The target is a betaproteobacterial [ribosomal protein bS18]-alanine N-acetyltransferase: MQFSNFKEHDLSAIELIENEVHAYPWTRGNFLDSIKSSHTCLMMKLNEEIIGFSVMMFVLDECHLLNMSIKKSMQKKGHGSHFLKEMIQRARLAHSKTIYLEVRISNHAAIHLYDKYGFNEMSIRKDYYRAKEGREDAVLMGLVI

The starting binder is an antibody Fv: VH: QVQLQESGPGLVKPSETLSLTCTVSGFIISDYPFHWVRQAPGKGLEWLGVIFHDGSTYYNTPFTSRLTISVDTSKNQFSLKLSSVTAADTAVYYCARENQRFLLHWGQGTLVTVSS VL: EIVLTQSPDFQSVTPKEKVTITCRASQSVFPYLHWYQQKPDQSPKLLIKHVAILHSGIPSRFSGSGSGTDFTLTINSLEAEDAATYYCQQSFSYPTTFGQGTKLEIK

Co-folded model of the target and the binder:
Amino acid sequence: MQFSNFKEHDLSAIELIENEVHAYPWTRGNFLDSIKSSHTCLMMKLNEEIIGFSVMMFVLDECHLLNMSIKKSMQKKGHGSHFLKEMIQRARLAHSKTIYLEVRISNHAAIHLYDKYGFNEMSIRKDYYRAKEGREDAVLMGLVI
Amino acid sequence: QVQLQESGPGLVKPSETLSLTCTVSGFIISDYPFHWVRQAPGKGLEWLGVIFHDGSTYYNTPFTSRLTISVDTSKNQFSLKLSSVTAADTAVYYCARENQRFLLHWGQGTLVTVSS
Amino acid sequence: EIVLTQSPDFQSVTPKEKVTITCRASQSVFPYLHWYQQKPDQSPKLLIKHVAILHSGIPSRFSGSGSGTDFTLTINSLEAEDAATYYCQQSFSYPTTFGQGTKLEIK
């Protein structure tokens, strides 16, 4: 398992994963904005294949996990846990005191994963996400590290 | 280089519909959310609404019954229609492109005066 | 709706002075707080995104800080061209909102 930064030339593969796993995916423009900012844009490779990616923003002593996606065919094989451990370690090395993220209230698998790693529910952001019928609440979760 | 330019009539009569177009160059309009913001003379900025790349919208609460934002991807344009205008709708109207939840690229703005 | 209250509304300042502008939100919005500069007869211009991240091309005399509900914009050594109106904006939730503005003038 290898981790490296993704750049504009990786976006075709990144977008395929994003469009496969999210009903309301980030656009190419969103990824370009992250690449051009001070965000940490990370990809996870298995045998030279990109199988997942994440985007983290560091502000003061906080880490904000903006996106994390695992290729659908590679889900439920422990790769999400492995990626999350790597992201937590990078936040520690960057001297962050907390990690925050938002997740759809209906995304029970992701919430379970985050809870297993010590993330706690901090608040509900009502109507934060787009949904088929109106909007969906986000759960804001935080981890003290 | 991204550029945004508002256009439309500078004078609109009370009770009629204000209609503006924002023409985009340097980017494909379908990659980004676009916002309308207005500023009454001598006043602060007031957010009106946003259109997302899939055509969905979110309007500020006071405008939900009067405001329509739409997109024409073939012309690289998006538009604003505000019905039943009054003198309180006199303002400079800006279109702006969102980047990662902040408004990076702004048009020059166009003054619309609502007067008989 | 999240209300942003800026302070002061107006300040007359001397070049080379340090200027601090505050923005208080009615609820936590960190890190979705941004700062814009608007000169007379011009469009707003992004200065600082996500509380503390200086936008490319903006002079290093500008800085931002804050957390939760309390945020500040600082100009460490004011230049004459910094005479403008400054707005904070939250993008934590819809509707996105702006502060009422802080106008800086040169003495």

The site spans a helical region around Gly29 and Asp33, a hydrophobic stretch from Met57 to Leu60, and a strand and loop bearing Arg125, Arg130 and Arg135. Target residues have no prefix; H: and L: mark the binder's heavy and light chains, each numbered sequentially. All structures and outcomes are computed predictions, with no laboratory measurement behind them. Each design derives from the best so far, called the reference. The first reference is the starting Fv, which cannot be placed on the target with confidence.

## Design 1: L:Ile53

It would seem that glutamine in place of L:Ile53 leaves predicted affinity about where it was. This CDR-L2 position turns from hydrophobic to polar, but neither version docks reliably, so there are no contacts to compare. Isoleucine stays.

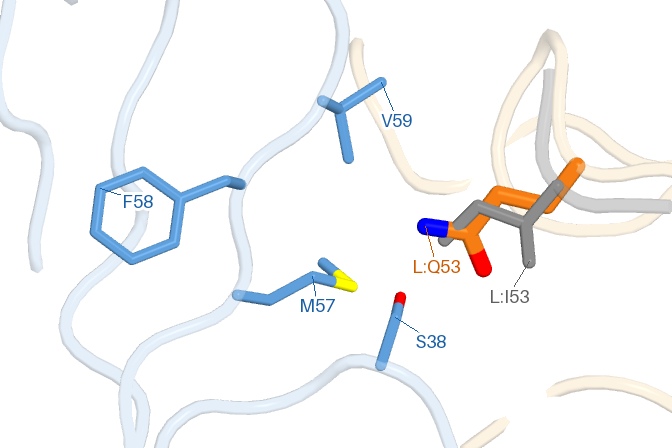
Glutamine (orange) in place of L:Ile53 (gray), with target Ser38, Met57, Phe58 and Val59 (blue). These views use one predicted model apiece and draw its polar contacts as dashes; the discussion ignores those that don't recur across predictions.

## Design 2: H:Asn99

The call for threonine in place of H:Asn99 is that predicted binding is sharply up. A defined complex emerges, in which this CDR-H3 threonine hydrogen bonds to Asp33. Its hydroxyl suits a carboxylate partner, and its compact, branched shape may steady the loop. This design becomes the reference.

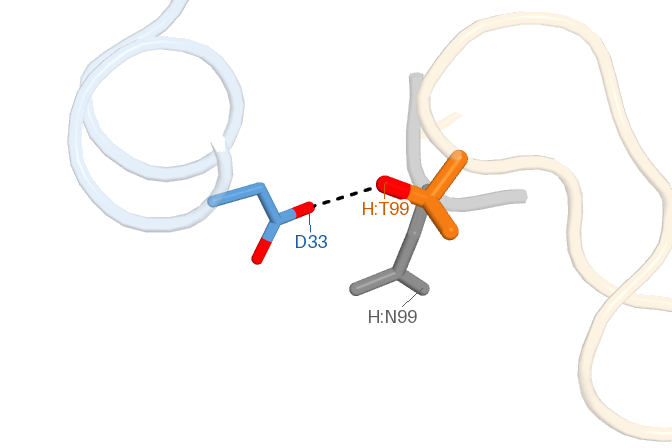
Threonine in place of H:Asn99, with target Asp33.

## Design 3: H:Thr99

Histidine in place of H:Thr99 likely disfavors complex formation, and strongly so. Where threonine bonded to Asp33, histidine leaves the whole docking uncertain. Asparagine and histidine can both donate hydrogen bonds, so size and geometry probably matter more here than polarity alone. Threonine is kept.

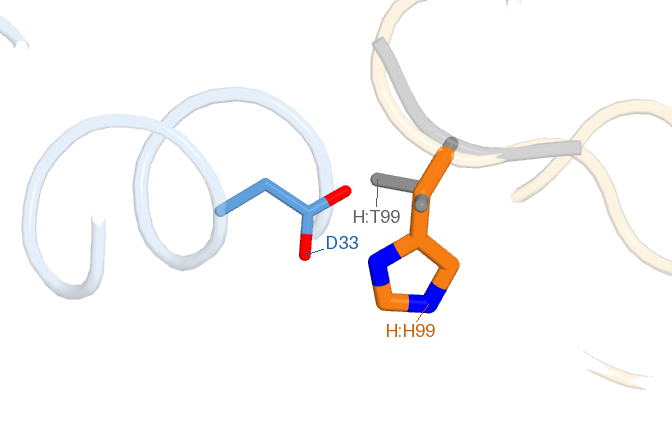
Histidine in place of H:Thr99, with target Asp33.

## Design 4: L:Phe30

Carrying tyrosine in place of L:Phe30, the binder is expected to attach less firmly. In CDR-L1, phenylalanine rests against Val59, Leu60, Glu62 and His64, whereas tyrosine keeps only Glu62, to which it hydrogen bonds. The hydroxyl may draw the ring away from broader packing. New contacts elsewhere, including a salt bridge from H:Arg97 to Asp33, apparently do not compensate, and the reference stands.

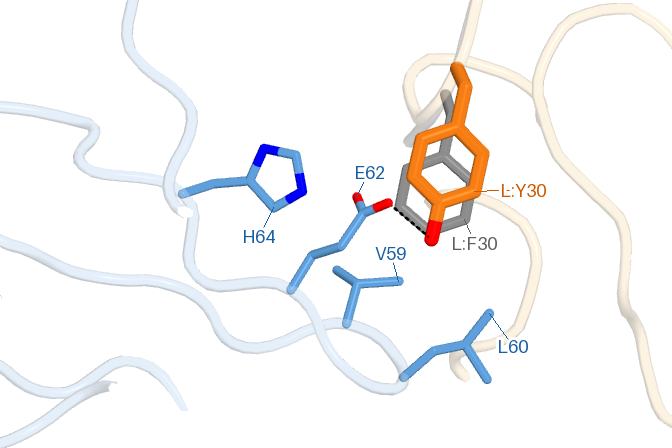
Tyrosine in place of L:Phe30, with target Val59, Leu60, Glu62 and His64.

## Design 5: H:Asp31

With glycine in place of H:Asp31, much predicted affinity is lost. This CDR-H1 residue keeps its backbone hydrogen bond to Thr27, but gives up packing against Thr27 and Gly29 and a bond to the Gly29 backbone. Aspartate plausibly anchors the loop at the start of the target helix, while glycine adds flexibility. Aspartate is retained.

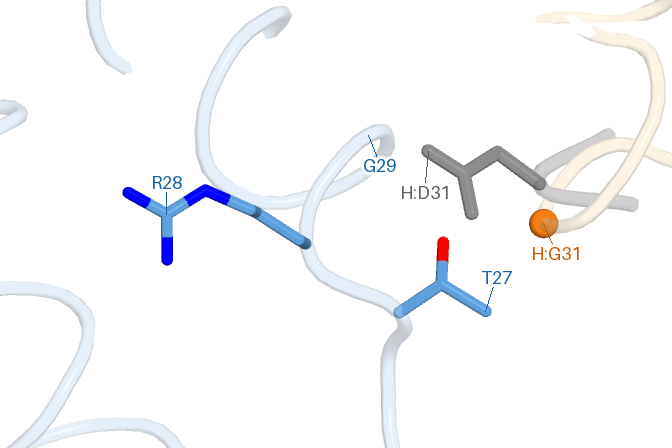
Glycine in place of H:Asp31, with target Thr27, Arg28 and Gly29.

## Design 6: H:Arg101

Glutamate in place of H:Arg101 would seem to leave modelled affinity far higher. The CDR-H3 arginine forms a salt bridge with Glu102, but lies close to the likewise positive Arg125. Glutamate pairs with Arg125 instead and still hydrogen bonds to Tyr128, though it no longer packs against it. Turning repulsion into attraction probably explains the gain.

Elsewhere, H:Phe52 meets Arg135, H:His53 bonds to Arg130 and L:Tyr32 bonds to Arg125, while L:Phe30 leaves His64. This design becomes the reference.

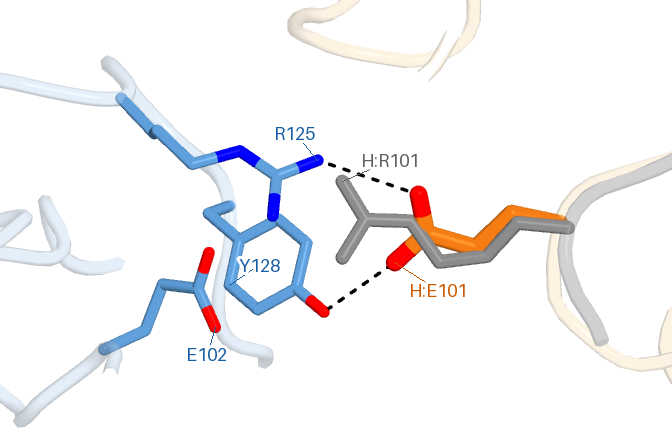
Glutamate in place of H:Arg101, with target Glu102, Arg125 and Tyr128.

## Design 7: H:Asp31 and H:His53

For lysine in place of H:Asp31 and leucine in place of H:His53, the call is that predicted binding is far down. Lysine still touches Thr27 but makes none of aspartate's hydrogen bonds. Leucine, in CDR-H2, loses histidine's contacts with Thr27 and Arg130. H:Tyr32, H:Thr99 and H:Gln100 also lose contacts with Asp33.

The glycine result makes the loss of aspartate a plausible cause, but the two effects cannot be separated. Neither substitution is kept.

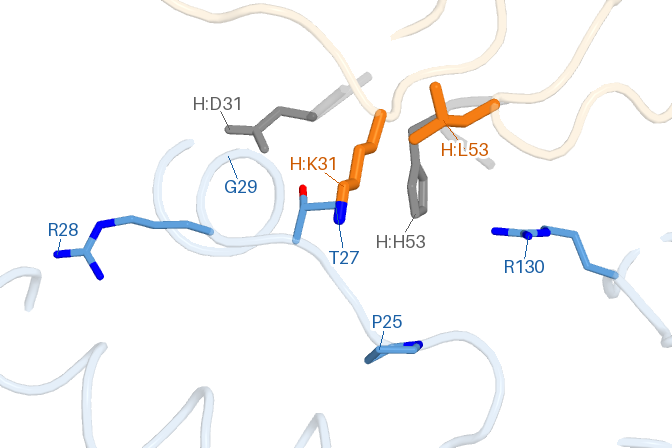
Lysine in place of H:Asp31 and leucine in place of H:His53, with target Thr27, Gly29 and Arg130.

## Design 8: H:Phe52 and L:Pro31

Tyrosine in place of H:Phe52, together with alanine in place of L:Pro31, likely favors complex formation. In CDR-H2, the ring stays against Arg130 and exchanges packing on Arg135 for a hydrogen bond. In CDR-L1, proline lay against Val59 and His64, which alanine only grazes, while neighboring L:Phe30 gains Tyr100, Met122 and Ser123. H:His53 loses Thr27 and its bond to Arg130, and H:Gln100 its bond to the Asp33 backbone.

The benefit could come from the new hydrogen bond, a resettled light-chain loop, or both. The pair enters the reference.

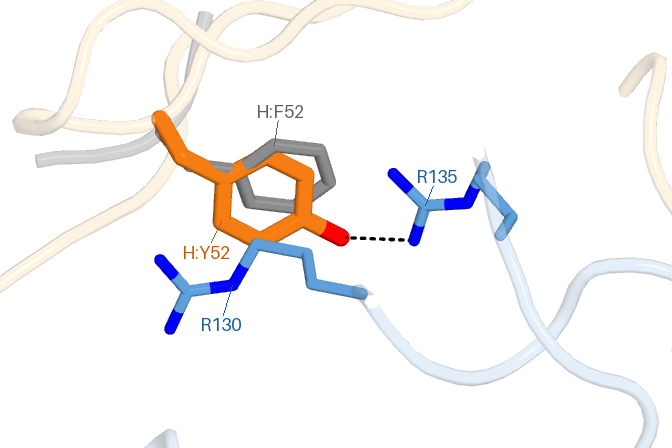
Tyrosine in place of H:Phe52, with target Arg130 and Arg135.

## Design 9: L:Tyr32

Carrying phenylalanine in place of L:Tyr32, the binder is predicted to attach about as firmly. The CDR-L1 ring still lies against Arg125, but its hydrogen bonds to Glu102 and Arg125 disappear. They may only repay the cost of removing water from the hydroxyl. Tyrosine stays.

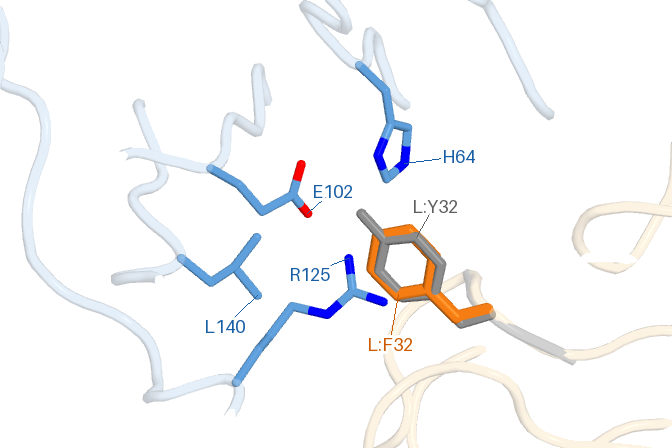
Phenylalanine in place of L:Tyr32, with target His64, Glu102, Arg125 and Leu140.

## Design 10: L:Tyr32

With glycine in place of L:Tyr32, computed affinity is neither appreciably gained nor lost. The position now has no persistent target contact, so even the ring's packing against Arg125 appears dispensable. New contacts of L:Ala31 with His64 and L:Phe92 with Ser123 may compensate. The reference is unchanged.

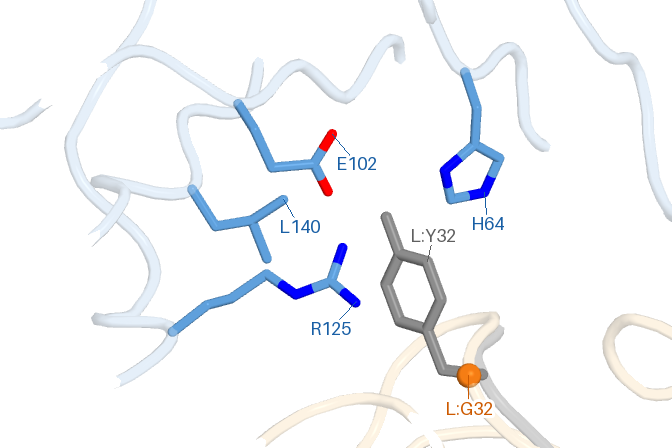
Glycine in place of L:Tyr32, with target His64, Glu102, Arg125 and Leu140.

## Design 11: H:Tyr52

It would seem that aspartate in place of H:Tyr52 leaves predicted affinity much as it was. Aspartate touches Arg130 without forming a salt bridge, and the bond to Arg135 is lost. Neighbors perhaps fill in, as H:Asp54 and H:Ser56 settle against Arg130 and H:Ser56 bonds to Arg135. Tyrosine is retained.

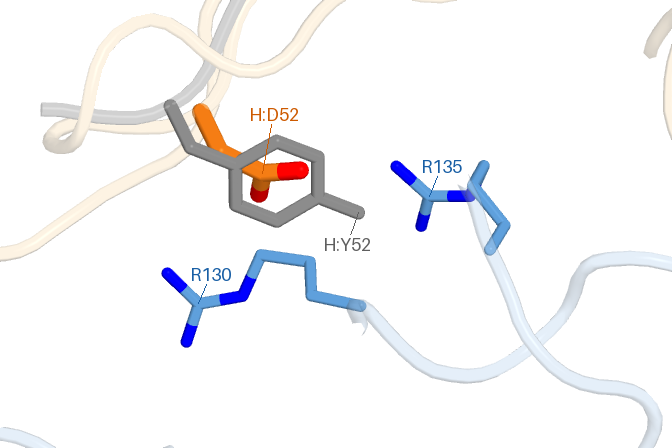
Aspartate in place of H:Tyr52, with target Arg130 and Arg135.

## Design 12: L:Tyr32

The call for tryptophan in place of L:Tyr32 is that modelled binding is essentially flat. The larger ring reaches Met57 and Leu66 as well as Arg125, but forfeits tyrosine's hydrogen bonds. Since phenylalanine and glycine fare similarly, this side chain seems to contribute little overall. The reference stands.

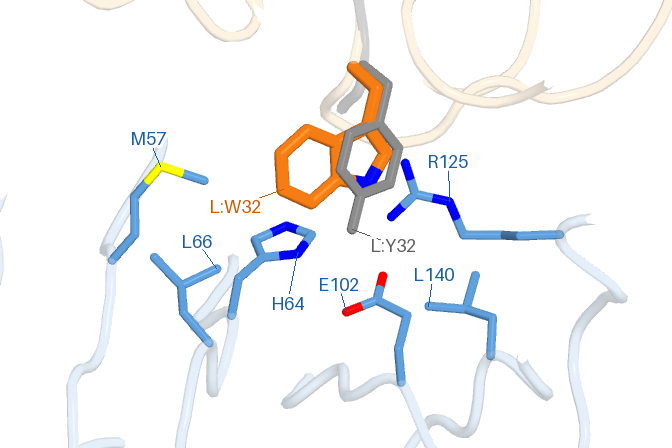
Tryptophan in place of L:Tyr32, with target Met57, Leu66, Glu102 and Arg125.

## Design 13: H:Asp31 and H:Tyr58

Glutamate in place of H:Asp31, with arginine in place of H:Tyr58, likely leaves complex formation about unaffected. Glutamate reproduces aspartate's contacts with Thr27 and Gly29, consistent with a preference for a carboxylate. In CDR-H2, tyrosine packs against Asp127 and Arg135. Arginine bonds to the backbones of Asp127 and Tyr128 but brings positive charge against Arg135, and these effects may cancel. Neither substitution is carried forward.

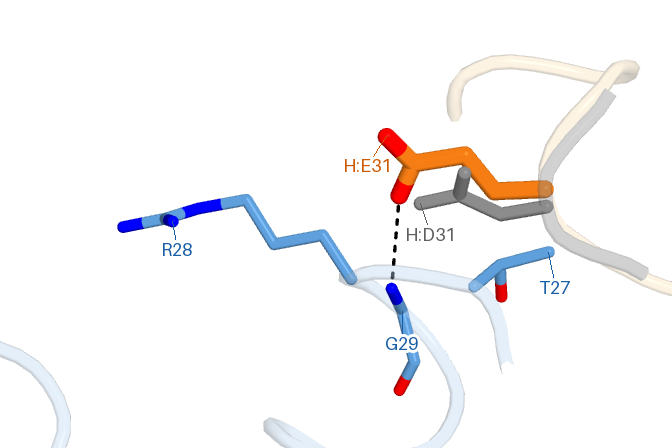
Glutamate in place of H:Asp31, with target Thr27, Arg28 and Gly29.

## Design 14: H:Tyr52 and H:Thr57

Carrying arginine in place of H:Tyr52 and serine in place of H:Thr57, the binder is expected to attach with roughly equal firmness. Arginine loses the bond to Arg135 and lies against Arg130 despite their shared charge. Serine, like threonine, only brushes Arg135. Although H:Ser56 gains packing with Arg130, the contacts do not clearly explain this tolerance in CDR-H2. The reference is unchanged.

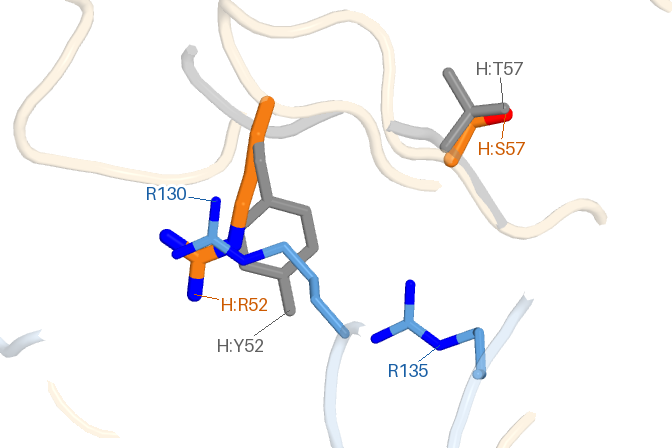
Arginine in place of H:Tyr52 and serine in place of H:Thr57, with target Arg130 and Arg135.

## The resulting binder

Design 8 is the best overall, with a confidently modelled interface and far better predicted binding than the start. Its substitutions give H:Tyr52, H:Thr99, H:Glu101 and L:Ala31.

Its sequence is: VH: QVQLQESGPGLVKPSETLSLTCTVSGFIISDYPFHWVRQAPGKGLEWLGVIYHDGSTYYNTPFTSRLTISVDTSKNQFSLKLSSVTAADTAVYYCARETQEFLLHWGQGTLVTVSS VL: EIVLTQSPDFQSVTPKEKVTITCRASQSVFAYLHWYQQKPDQSPKLLIKHVAILHSGIPSRFSGSGSGTDFTLTINSLEAEDAATYYCQQSFSYPTTFGQGTKLEIK

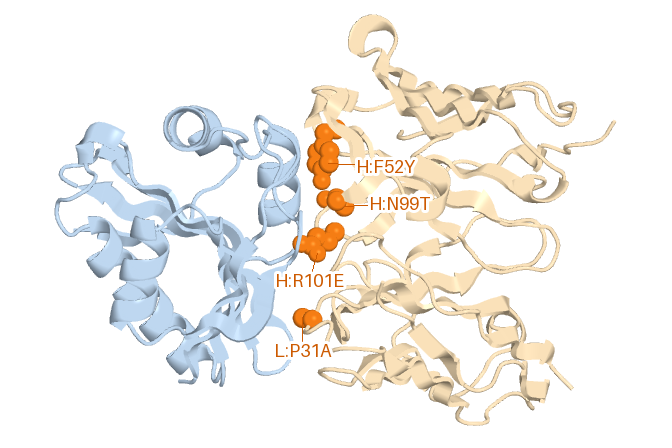
The final complex, with the target pale blue, the binder pale orange and side chains that differ from the start as orange spheres.

The predictions favor an interface carried by polar heavy-chain residues: threonine at H:99 for Asp33, glutamate at H:101 for Arg125, and a carboxylate at H:31 for Thr27 and Gly29. Phenylalanine at L:30 supplies packing, finally against Tyr100, Met122, Ser123 and Leu140. H:Tyr52 and L:Ala31 help as a pair, although H:52, like L:32, tolerates very different side chains.

They argue against asparagine or histidine at H:99, arginine at H:101, glycine and possibly lysine at H:31, and tyrosine at L:30, at least beside the original proline.